Interviewer: The target is immunity protein 61 of a polymorphic toxin system from Microbacteriaceae, possibly a single domain of it: MSTAGTRDEDTAALGVVQRVAALATVQSSDEEGLLVSLWDMEMRYTITANDGLFVVQSSDRGTAPWLEMAGEGLPVAARGLLLMLASRVRRNLGYPPIAKALDSAGMLPGVSLEPDVDGLRLRWSENGEPCSAWFPDSIQGRRSAAQFAQIAGRSLDELERSLTSSDGAPLFA

The starting design is a 63-residue minibinder: SPEEEAAKQTKELFLKNNLKVVEENKKNMSPEKYKEQQDTVYKQMGALYRYTLKRVQRKAAAQ

Modelled complex:
Amino acid sequence: MSTAGTRDEDTAALGVVQRVAALATVQSSDEEGLLVSLWDMEMRYTITANDGLFVVQSSDRGTAPWLEMAGEGLPVAARGLLLMLASRVRRNLGYPPIAKALDSAGMLPGVSLEPDVDGLRLRWSENGEPCSAWFPDSIQGRRSAAQFAQIAGRSLDELERSLTSSDGAPLFA
Amino acid sequence: SPEEEAAKQTKELFLKNNLKVVEENKKNMSPEKYKEQQDTVYKQMGALYRYTLKRVQRKAAAQ
């Protein structure tokens, strides 16, 4: 097993999350059992891992966390979290919102979205390797799946660049 | 089965943490709100359990 390569990818993904969180003006804390813990006055976001499945949860302060998605791999979960922070980042930078582009119809070629176990499973390929993410069956989960499907084959770095560029390039221009 | 146990452990980890928040805030909410929060936790963690179980079963079948 190639843990060194996976660890490098995970370290890079956490770096992107921390940079984007800073742009979104959310605080980051190091909490036992959590790979990611972000919060501000209104919201909290977490990523936890078990056996290669990375679970993203969010909550209003003082409420039970809501299950947002589960990614096969930390870079997958990180992309989902970045999309959740997107409007805040864009607003803070003074850039036009990308919500209309994210809600547009269409999926990238080679992306499939199918019902699976009280939710939706999104599948695609990166560099010839299978990738997947799962979203619960809820209004927000279906919207999150549709949004993720528009960027599923694109890298976390491309997503970061798009969120931090005035026209949303390369992904949203 | 080992598949069921693995999926159950995943659910139990998340259930423990999520339900703890609801229980710690019980005094600060109406009985109706408390019930709604509790129901949400069980529903979401049930879905996570069932997904995790199928995921483990898929891995076992691939061997």
């Amino acid at each position: 097993m190639s843990t060194a390569g996976t660890r490098d990818e995970d370290t890079a993904a956490l770096g992107v999350v921390q940079r984007v969180a800073a742009l979104a003006t959310v605080q980051s804390s190091d909490e036992e059992g959590l790979l990611v813990s972000l919060w501000d006055m209104e919201m909290r976001y977490t990523i936890t891992a078990n056996d290669g499945l990375f679970v993203v949860q969010s909550s209003d302060r003082g409420t039970a966390p809501w299950l947002e998605m589960a990614g096969e791999g930390l870079p997958v979960a990180a992309r989902g979290l970045l999309l959740m922070l997107a409007s805040r980042v864009r607003r803070n930078l003074g850039y036009p919102p990308i919500a209309k582009a994210l809600d547009s119809a269409g999926m990238l070629p080679g992306v499939s979205l199918e019902p699976d176990v009280d939710g939706l499973r999104l599948r695609w390929s990166e560099n010839g390797e299978p990738c997947s993410a799962w979203f619960p069956d809820s209004i927000q989960g279906r919207r999150s799946a549709a949004q993720f499907a528009q960027i599923a084959g694109r890298s976390l770095d491309e997503l970061e660049r798009s969120l931090t560029s005035s026209d949303g390039a390369p992904l949203f221009a | 089965s080992p598949e069921e146990e693995a999926a159950k452990q995943t659910k139990e980890l998340f259930l423990k943490n999520n339900l703890k928040v609801v229980e710690e805030n019980k005094k600060n909410m109406s009985p109706e709100k408390y019930k709604e929060q509790q129901d949400t936790v069980y529903k979401q963690m049930g879905a996570l359990y069932r997904y995790t179980l199928k995921r483990v079963q898929r891995k076992a079948a691939a061997q």

Where do they meet?

Designer: The binder's two helices lie across target strands bearing Leu53, Gln57, Trp66, Leu67 and Trp134, bordered by loops that include Thr63 to Pro65 and the acidic Asp51, Glu72 and Asp118. Every structure here, like every gain, loss or tie, is a computed estimate rather than a measurement. Each round changes the best binder so far, the template.

Interviewer: Round one is F14K. The binder's Phe14, in helix 1, only grazes target Gln57. What happens?

Designer: It ranks far lower, and no reliable binding pose emerges. Such a light contact doesn't explain the loss, though a charged lysine may be a poor substitute for a hydrophobic ring.

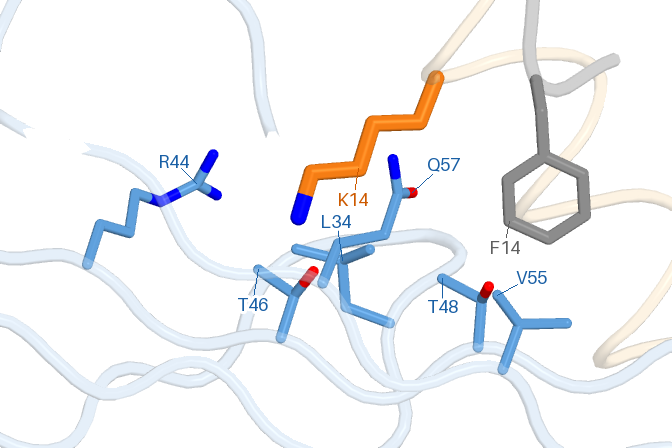
F14K overlaid on the earlier pose near target Thr48, Val55 and Gln57, with the old side chain gray, the new one orange and target residues blue. In every panel, a dashed line is a polar contact in that particular model; the text goes by what most predictions agree on, which may be fewer bonds.

Interviewer: And F14V, which stays hydrophobic?

Designer: That is also far inferior by the score, again without a dependable pose. Hydrophobicity alone seems insufficient, so size or shape probably matters.

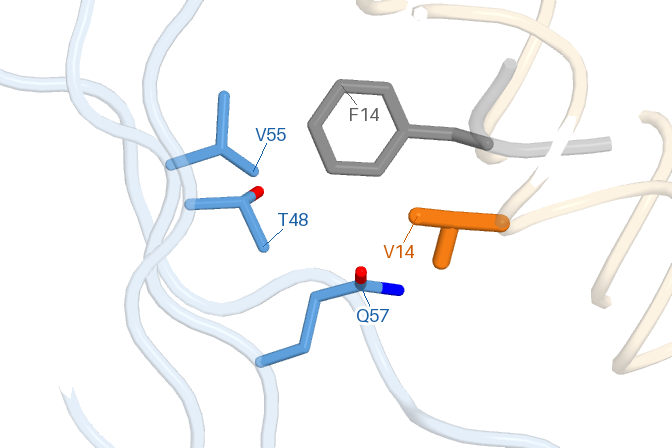
F14V overlaid on the earlier pose, with target Thr48, Val55 and Gln57.

Interviewer: K59E reverses a charge in helix 2, where Lys59 forms a salt bridge with target Asp51.

Designer: It is predicted to be neutral, so the template stays. Glu59 lies near the like charge of target Glu72, while binder Thr10 picks up target Asn50. The bridge appears dispensable, perhaps because it is near the helix end.

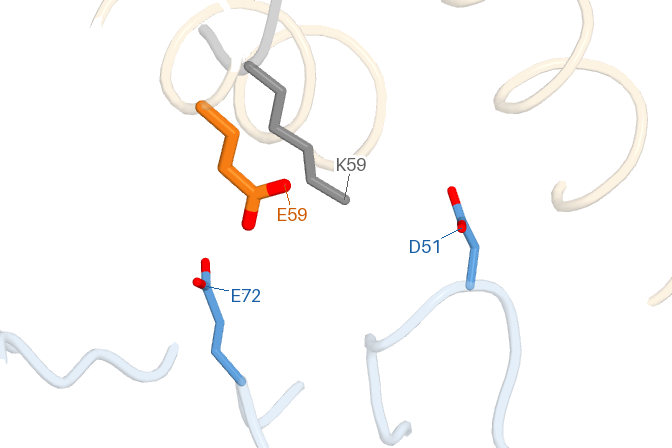
K59E with target Asp51 and Glu72.

Interviewer: What about V21T with R58Q? Val21 rests on target Thr63, and Arg58 pairs with target Asp116 while sitting near the positive Arg121.

Designer: The pair ranks about level and isn't kept. Thr21 meets target Pro65, and Gln58 finds no lasting partner. Losing an attraction and a repulsion together may even out.

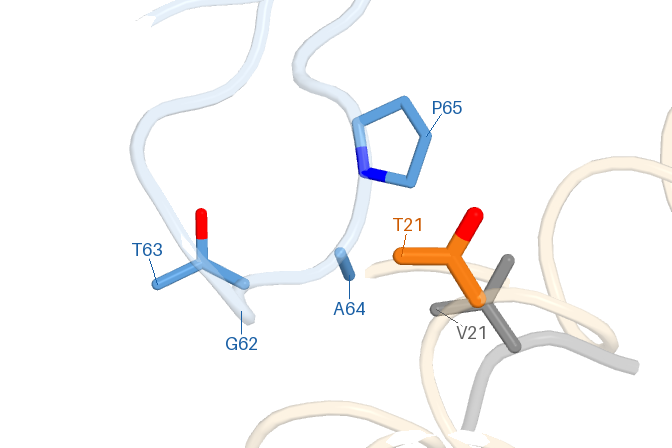
V21T with the target loop from Gly62 to Pro65.

Interviewer: Next come R50Q and Y51F. Arg50 bridges to target Asp118, and Tyr51 lies against target Leu53, Val117 and Trp134.

Designer: Together they are computed to be unfavorable. Gln50 touches Val117, Phe51 keeps only Leu53 and Trp134, and binder Lys59 loses its bridge. Giving up the charge pair with Asp118 is a plausible cause, but the two changes can't be separated.

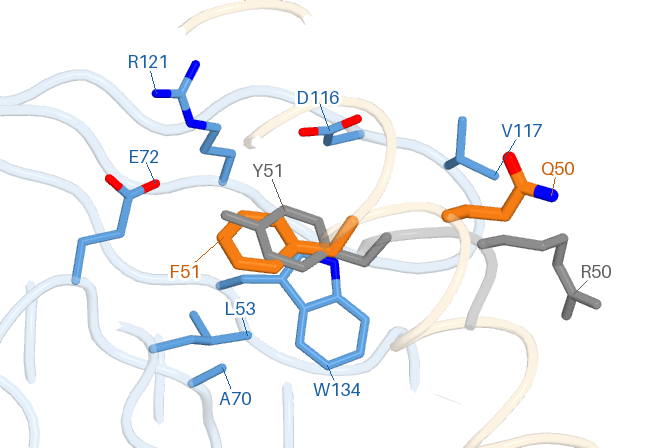
Y51F and R50Q with target Leu53, Val117, Arg121 and Trp134.

Interviewer: F14H puts a different ring where Phe14 brushes target Gln57. How does that fare?

Designer: It is predicted to be strongly deleterious, with no trustworthy pose. Since lysine, valine and histidine all fail, I infer that this position needs a large nonpolar side chain, whether for docking or for the binder's own fold.

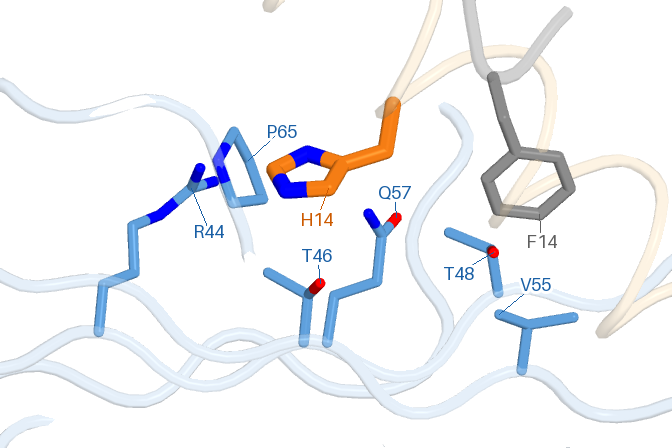
F14H overlaid on the earlier pose, with target Thr48, Val55, Gln57 and Pro65.

Interviewer: Now Q44V with R50I. Gln44 lies on target Trp66 and Leu67 and hydrogen-bonds to the Leu67 backbone; Arg50 has its bridge to Asp118.

Designer: This is expected to reduce affinity greatly. Val44 reaches only Leu67, and Ile50 touches Val117. Short, branched side chains give up Trp66 and both polar links, any of which could contribute.

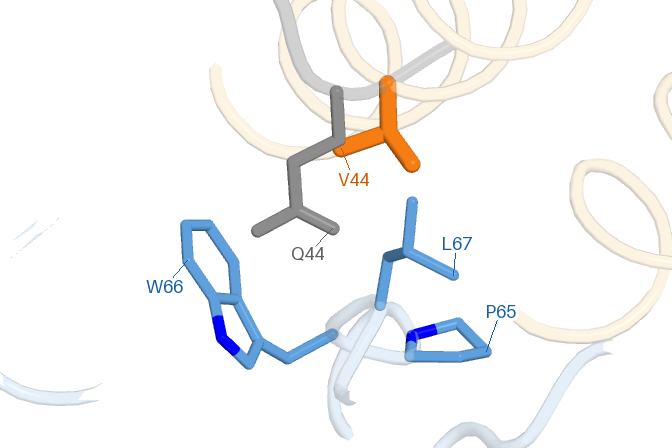
Q44V with target Pro65, Trp66 and Leu67.

Interviewer: L48I alters a leucine that only skims target Val55, Leu67 and Trp134.

Designer: It ties by the score and is left behind. Ile48 settles against Leu67 and Trp134, and helix 1 gains hydrogen bonds to target Asn50 and Asp51, but helix 2 loses packing elsewhere. The gains and losses may cancel.

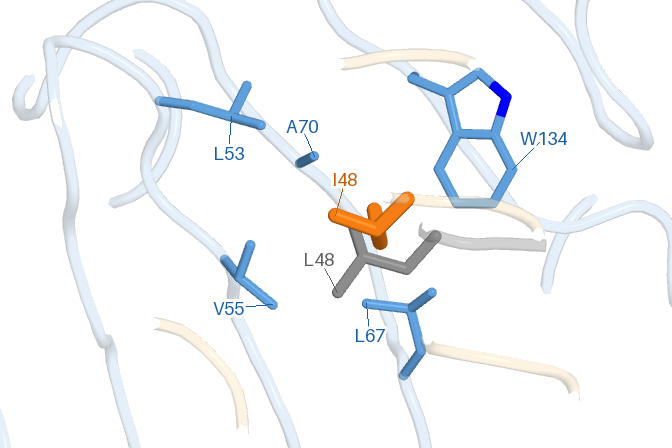
L48I with target Val55, Leu67 and Trp134.

Interviewer: And R55G? Arg55 hydrogen-bonds to the backbone of target Asp51, packs against Leu53 and Glu72, and forms a salt bridge with Glu72.

Designer: It ranks much lower. Gly55 holds on to nothing, and binder Lys59 loses its bridge too. Arginine's long stem and charged tip seem well matched to this part greasy, part acidic patch, and glycine may also loosen the helix.

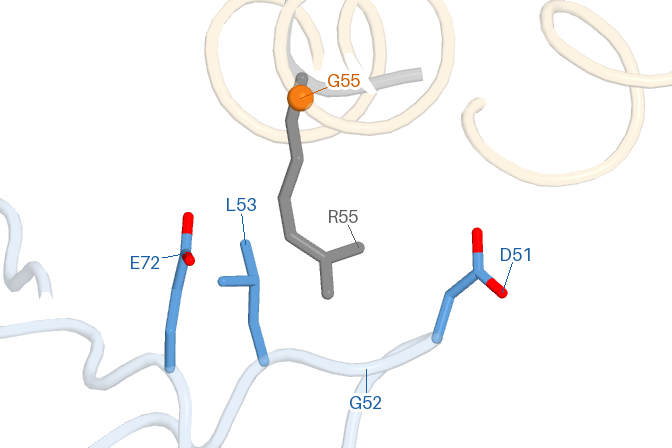
R55G with target Asp51, Gly52, Leu53 and Glu72.

Interviewer: Then A47I with Y51V. Ala47 touches target Trp134, and Tyr51 covers Leu53, Val117 and Trp134.

Designer: The pair is predicted to be beneficial and becomes the template. Ile47 spans target Leu67 and Trp134, while Val51 keeps Val117 and Trp134. Growing one side chain while shrinking its neighbor a turn away probably fits this hydrophobic patch more closely, though neither can take the credit alone.

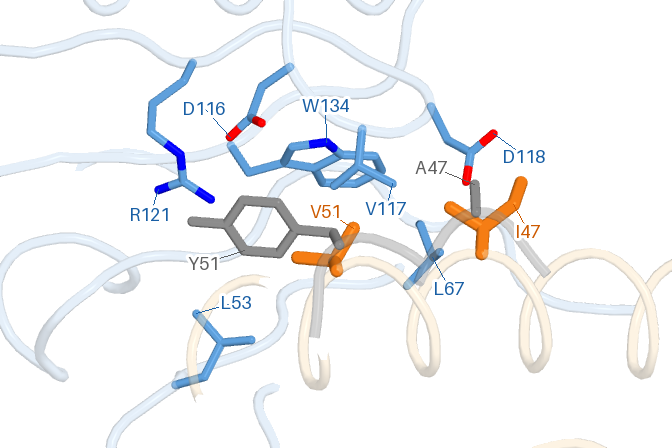
Y51V and A47I with target Leu53, Leu67, Val117 and Trp134.

Interviewer: On that template, what do Q37T and K54W do? Gln37 lies on target Thr63 and hydrogen-bonds to the Ala64 backbone, and Lys54 rests on target Val117.

Designer: They are computed to be highly unfavorable. Thr37 touches only Ala64, Trp54 lies on Asp116 and Val117, and binder Val22 and Asn25 lose their hold on the target's Gly62 to Ala64 stretch. A weaker grip on that loop could be responsible, as could trading a positive charge for bulk beside an aspartate.

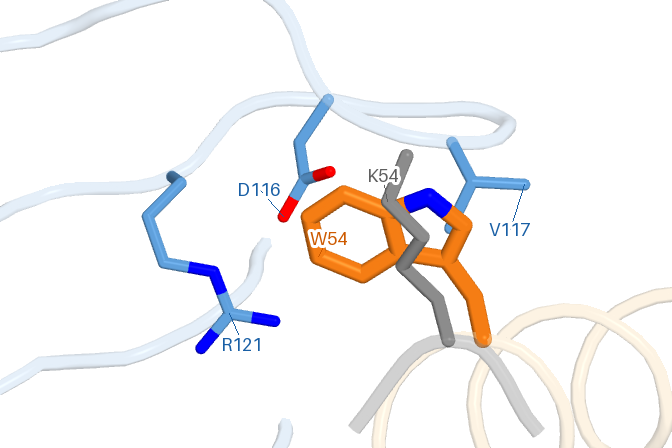
K54W with target Asp116, Val117 and Arg121.

Interviewer: What of V22I with V51F? Val22 touches target Ala64, and Val51 sits on Val117 and Trp134.

Designer: That variant is far inferior by the score. Ile22 keeps Ala64, and Phe51 adds target Leu53 and Arg121, but binder Arg55 loses its packing on Leu53 and Glu72. The ring may crowd the arginine, though V22I could share the blame.

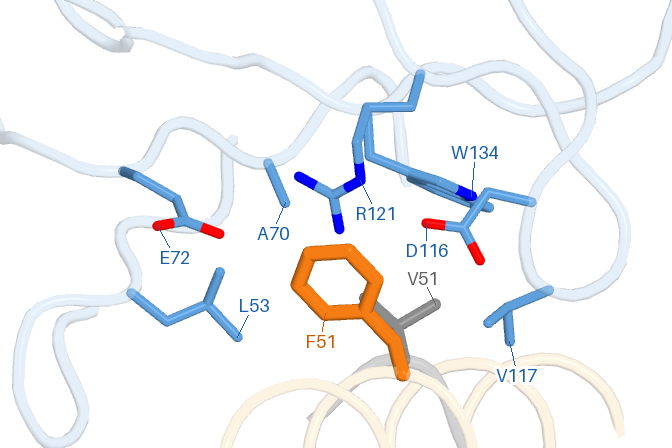
V51F with target Leu53, Glu72, Val117, Arg121 and Trp134.

Interviewer: N17P puts proline in helix 1, where Asn17 touches target Leu34.

Designer: It is expected to enhance affinity, and it is carried forward. Pro17 makes no persistent contact in this model, and binder Asn18 loses its hydrogen bond to target Gln57. However, binder Leu13 and Phe14 now meet target Asn50, and Phe14 also meets Thr48. Proline usually disturbs a helix, and here it may reshape this one so its neighbors sit better.

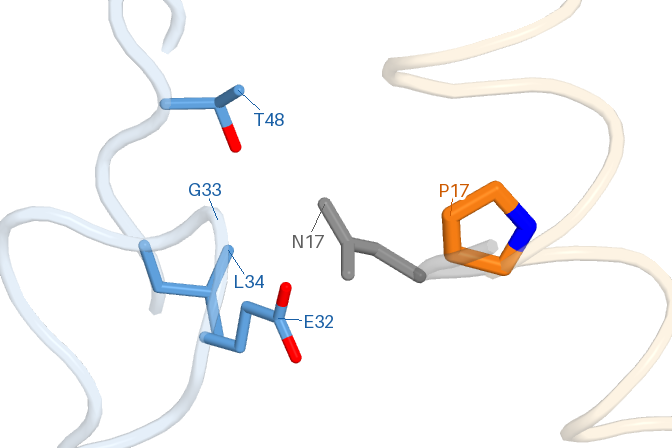
N17P with target Glu32, Gly33, Leu34 and Thr48.

Interviewer: V51Q places a polar side chain where valine meets target Val117 and Trp134. What is the result?

Designer: It ranks lower. Gln51 keeps Trp134 and hydrogen-bonds to target Arg121 and the Val117 backbone. Those bonds apparently don't repay the cost of taking an amide out of water and placing it against a hydrophobic patch.

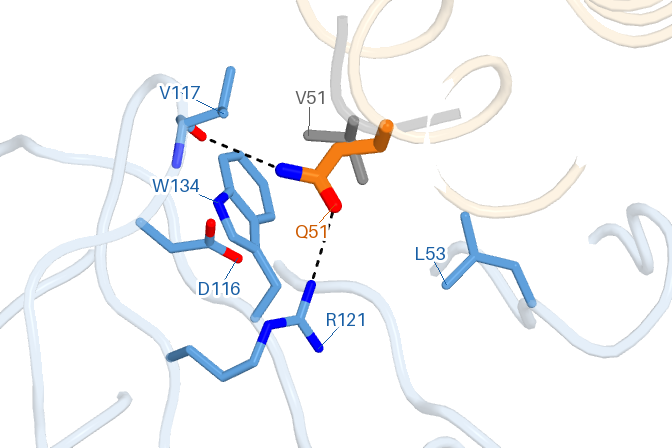
V51Q with target Val117, Arg121 and Trp134.

Interviewer: And Q37F, replacing the glutamine that contacts target Thr63 and the Ala64 backbone?

Designer: It is superior by the score and gives a new template. Phe37 covers both Thr63 and Ala64, suggesting that a broad nonpolar face suits this loop better than the hydrogen bond does. Helix 1 contacts shift as well: binder Leu13 gains target Thr48, while Phe14 leaves Thr48, Asn50 and Val55.

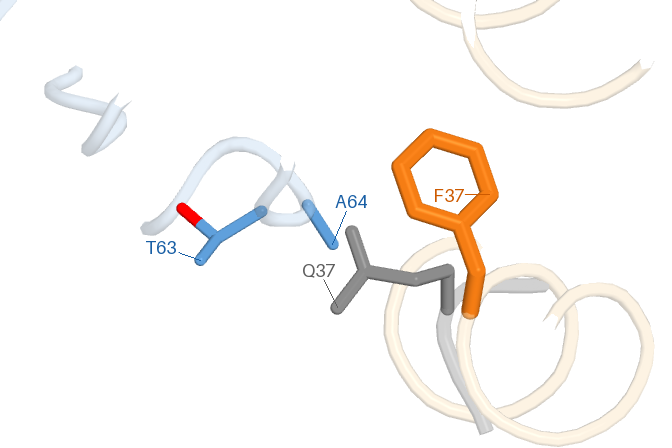
Q37F with target Thr63 and Ala64.

Interviewer: Q44M replaces the glutamine that lies along target Trp66 and Leu67 and bonds to the Leu67 backbone.

Designer: It is predicted to be neutral, so Gln44 stays. Met44 keeps both packing partners without the hydrogen bond, and binder Arg58 switches from target Glu72 to Asp116. Reach may matter more here than polarity, which would also fit the earlier result with the short valine.

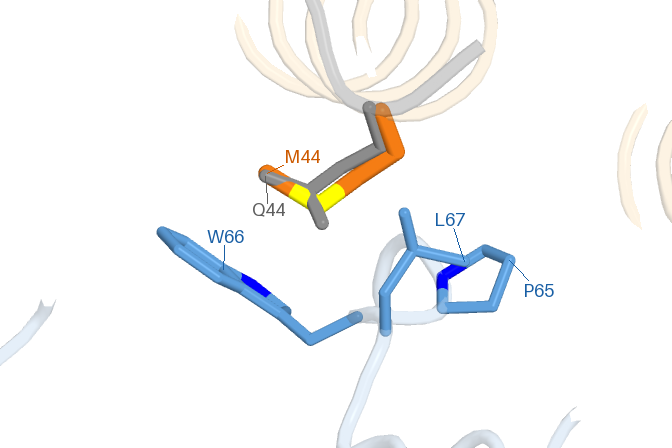
Q44M with target Pro65, Trp66 and Leu67.

Interviewer: Which design is best overall?

Designer: The one carrying N17P, Q37F, A47I and Y51V, which ranks far higher than the start and has a confidently predicted interface: SPEEEAAKQTKELFLKPNLKVVEENKKNMSPEKYKEFQDTVYKQMGILYRVTLKRVQRKAAAQ

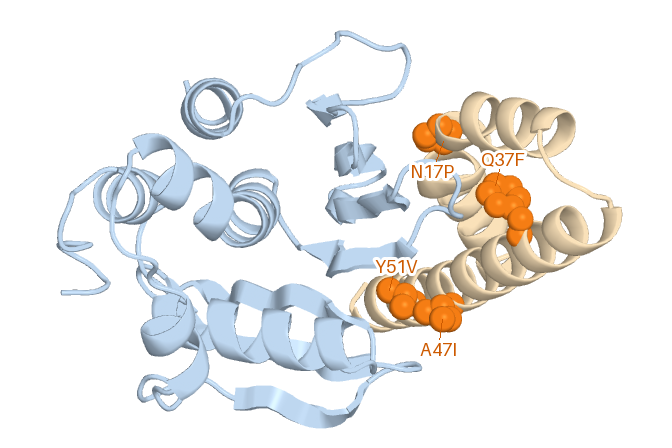
The final complex, with the target pale blue, the binder pale orange and side chains that differ from the start as orange spheres.

Interviewer: So what does this target want from a binder?

Designer: The predictions favor a hydrophobic center with positive charge along the acidic rim. In helix 2, that means Ile47 and the compact Val51 on target Trp134, Phe37 over target Thr63 and Ala64, and a long side chain at 44, glutamine or methionine, along target Trp66 and Leu67.

In helix 1, they favor Phe14, which ends up against target Gln57, Pro65 and Leu67, and Pro17, which in the final model rests on target Leu34 and Thr48. Beside them, binder Leu13 packs on the target's Thr48 to Asn50 and Val55.

On the rim, binder Arg55 facing target Asp51 and Glu72 has the clearest support. Arg50 and Lys54, paired with target Asp118 and Asp116, look worth keeping, though they are only ever changed alongside other residues. The charges at binder positions 58 and 59 seem more forgiving.

The predictions argue against a smaller or polar residue at 14, glycine at 55 and glutamine at 51. Less certainly, they discourage short side chains at 37 and 44, tryptophan at 54, and a bulky ring at 51 once isoleucine occupies 47.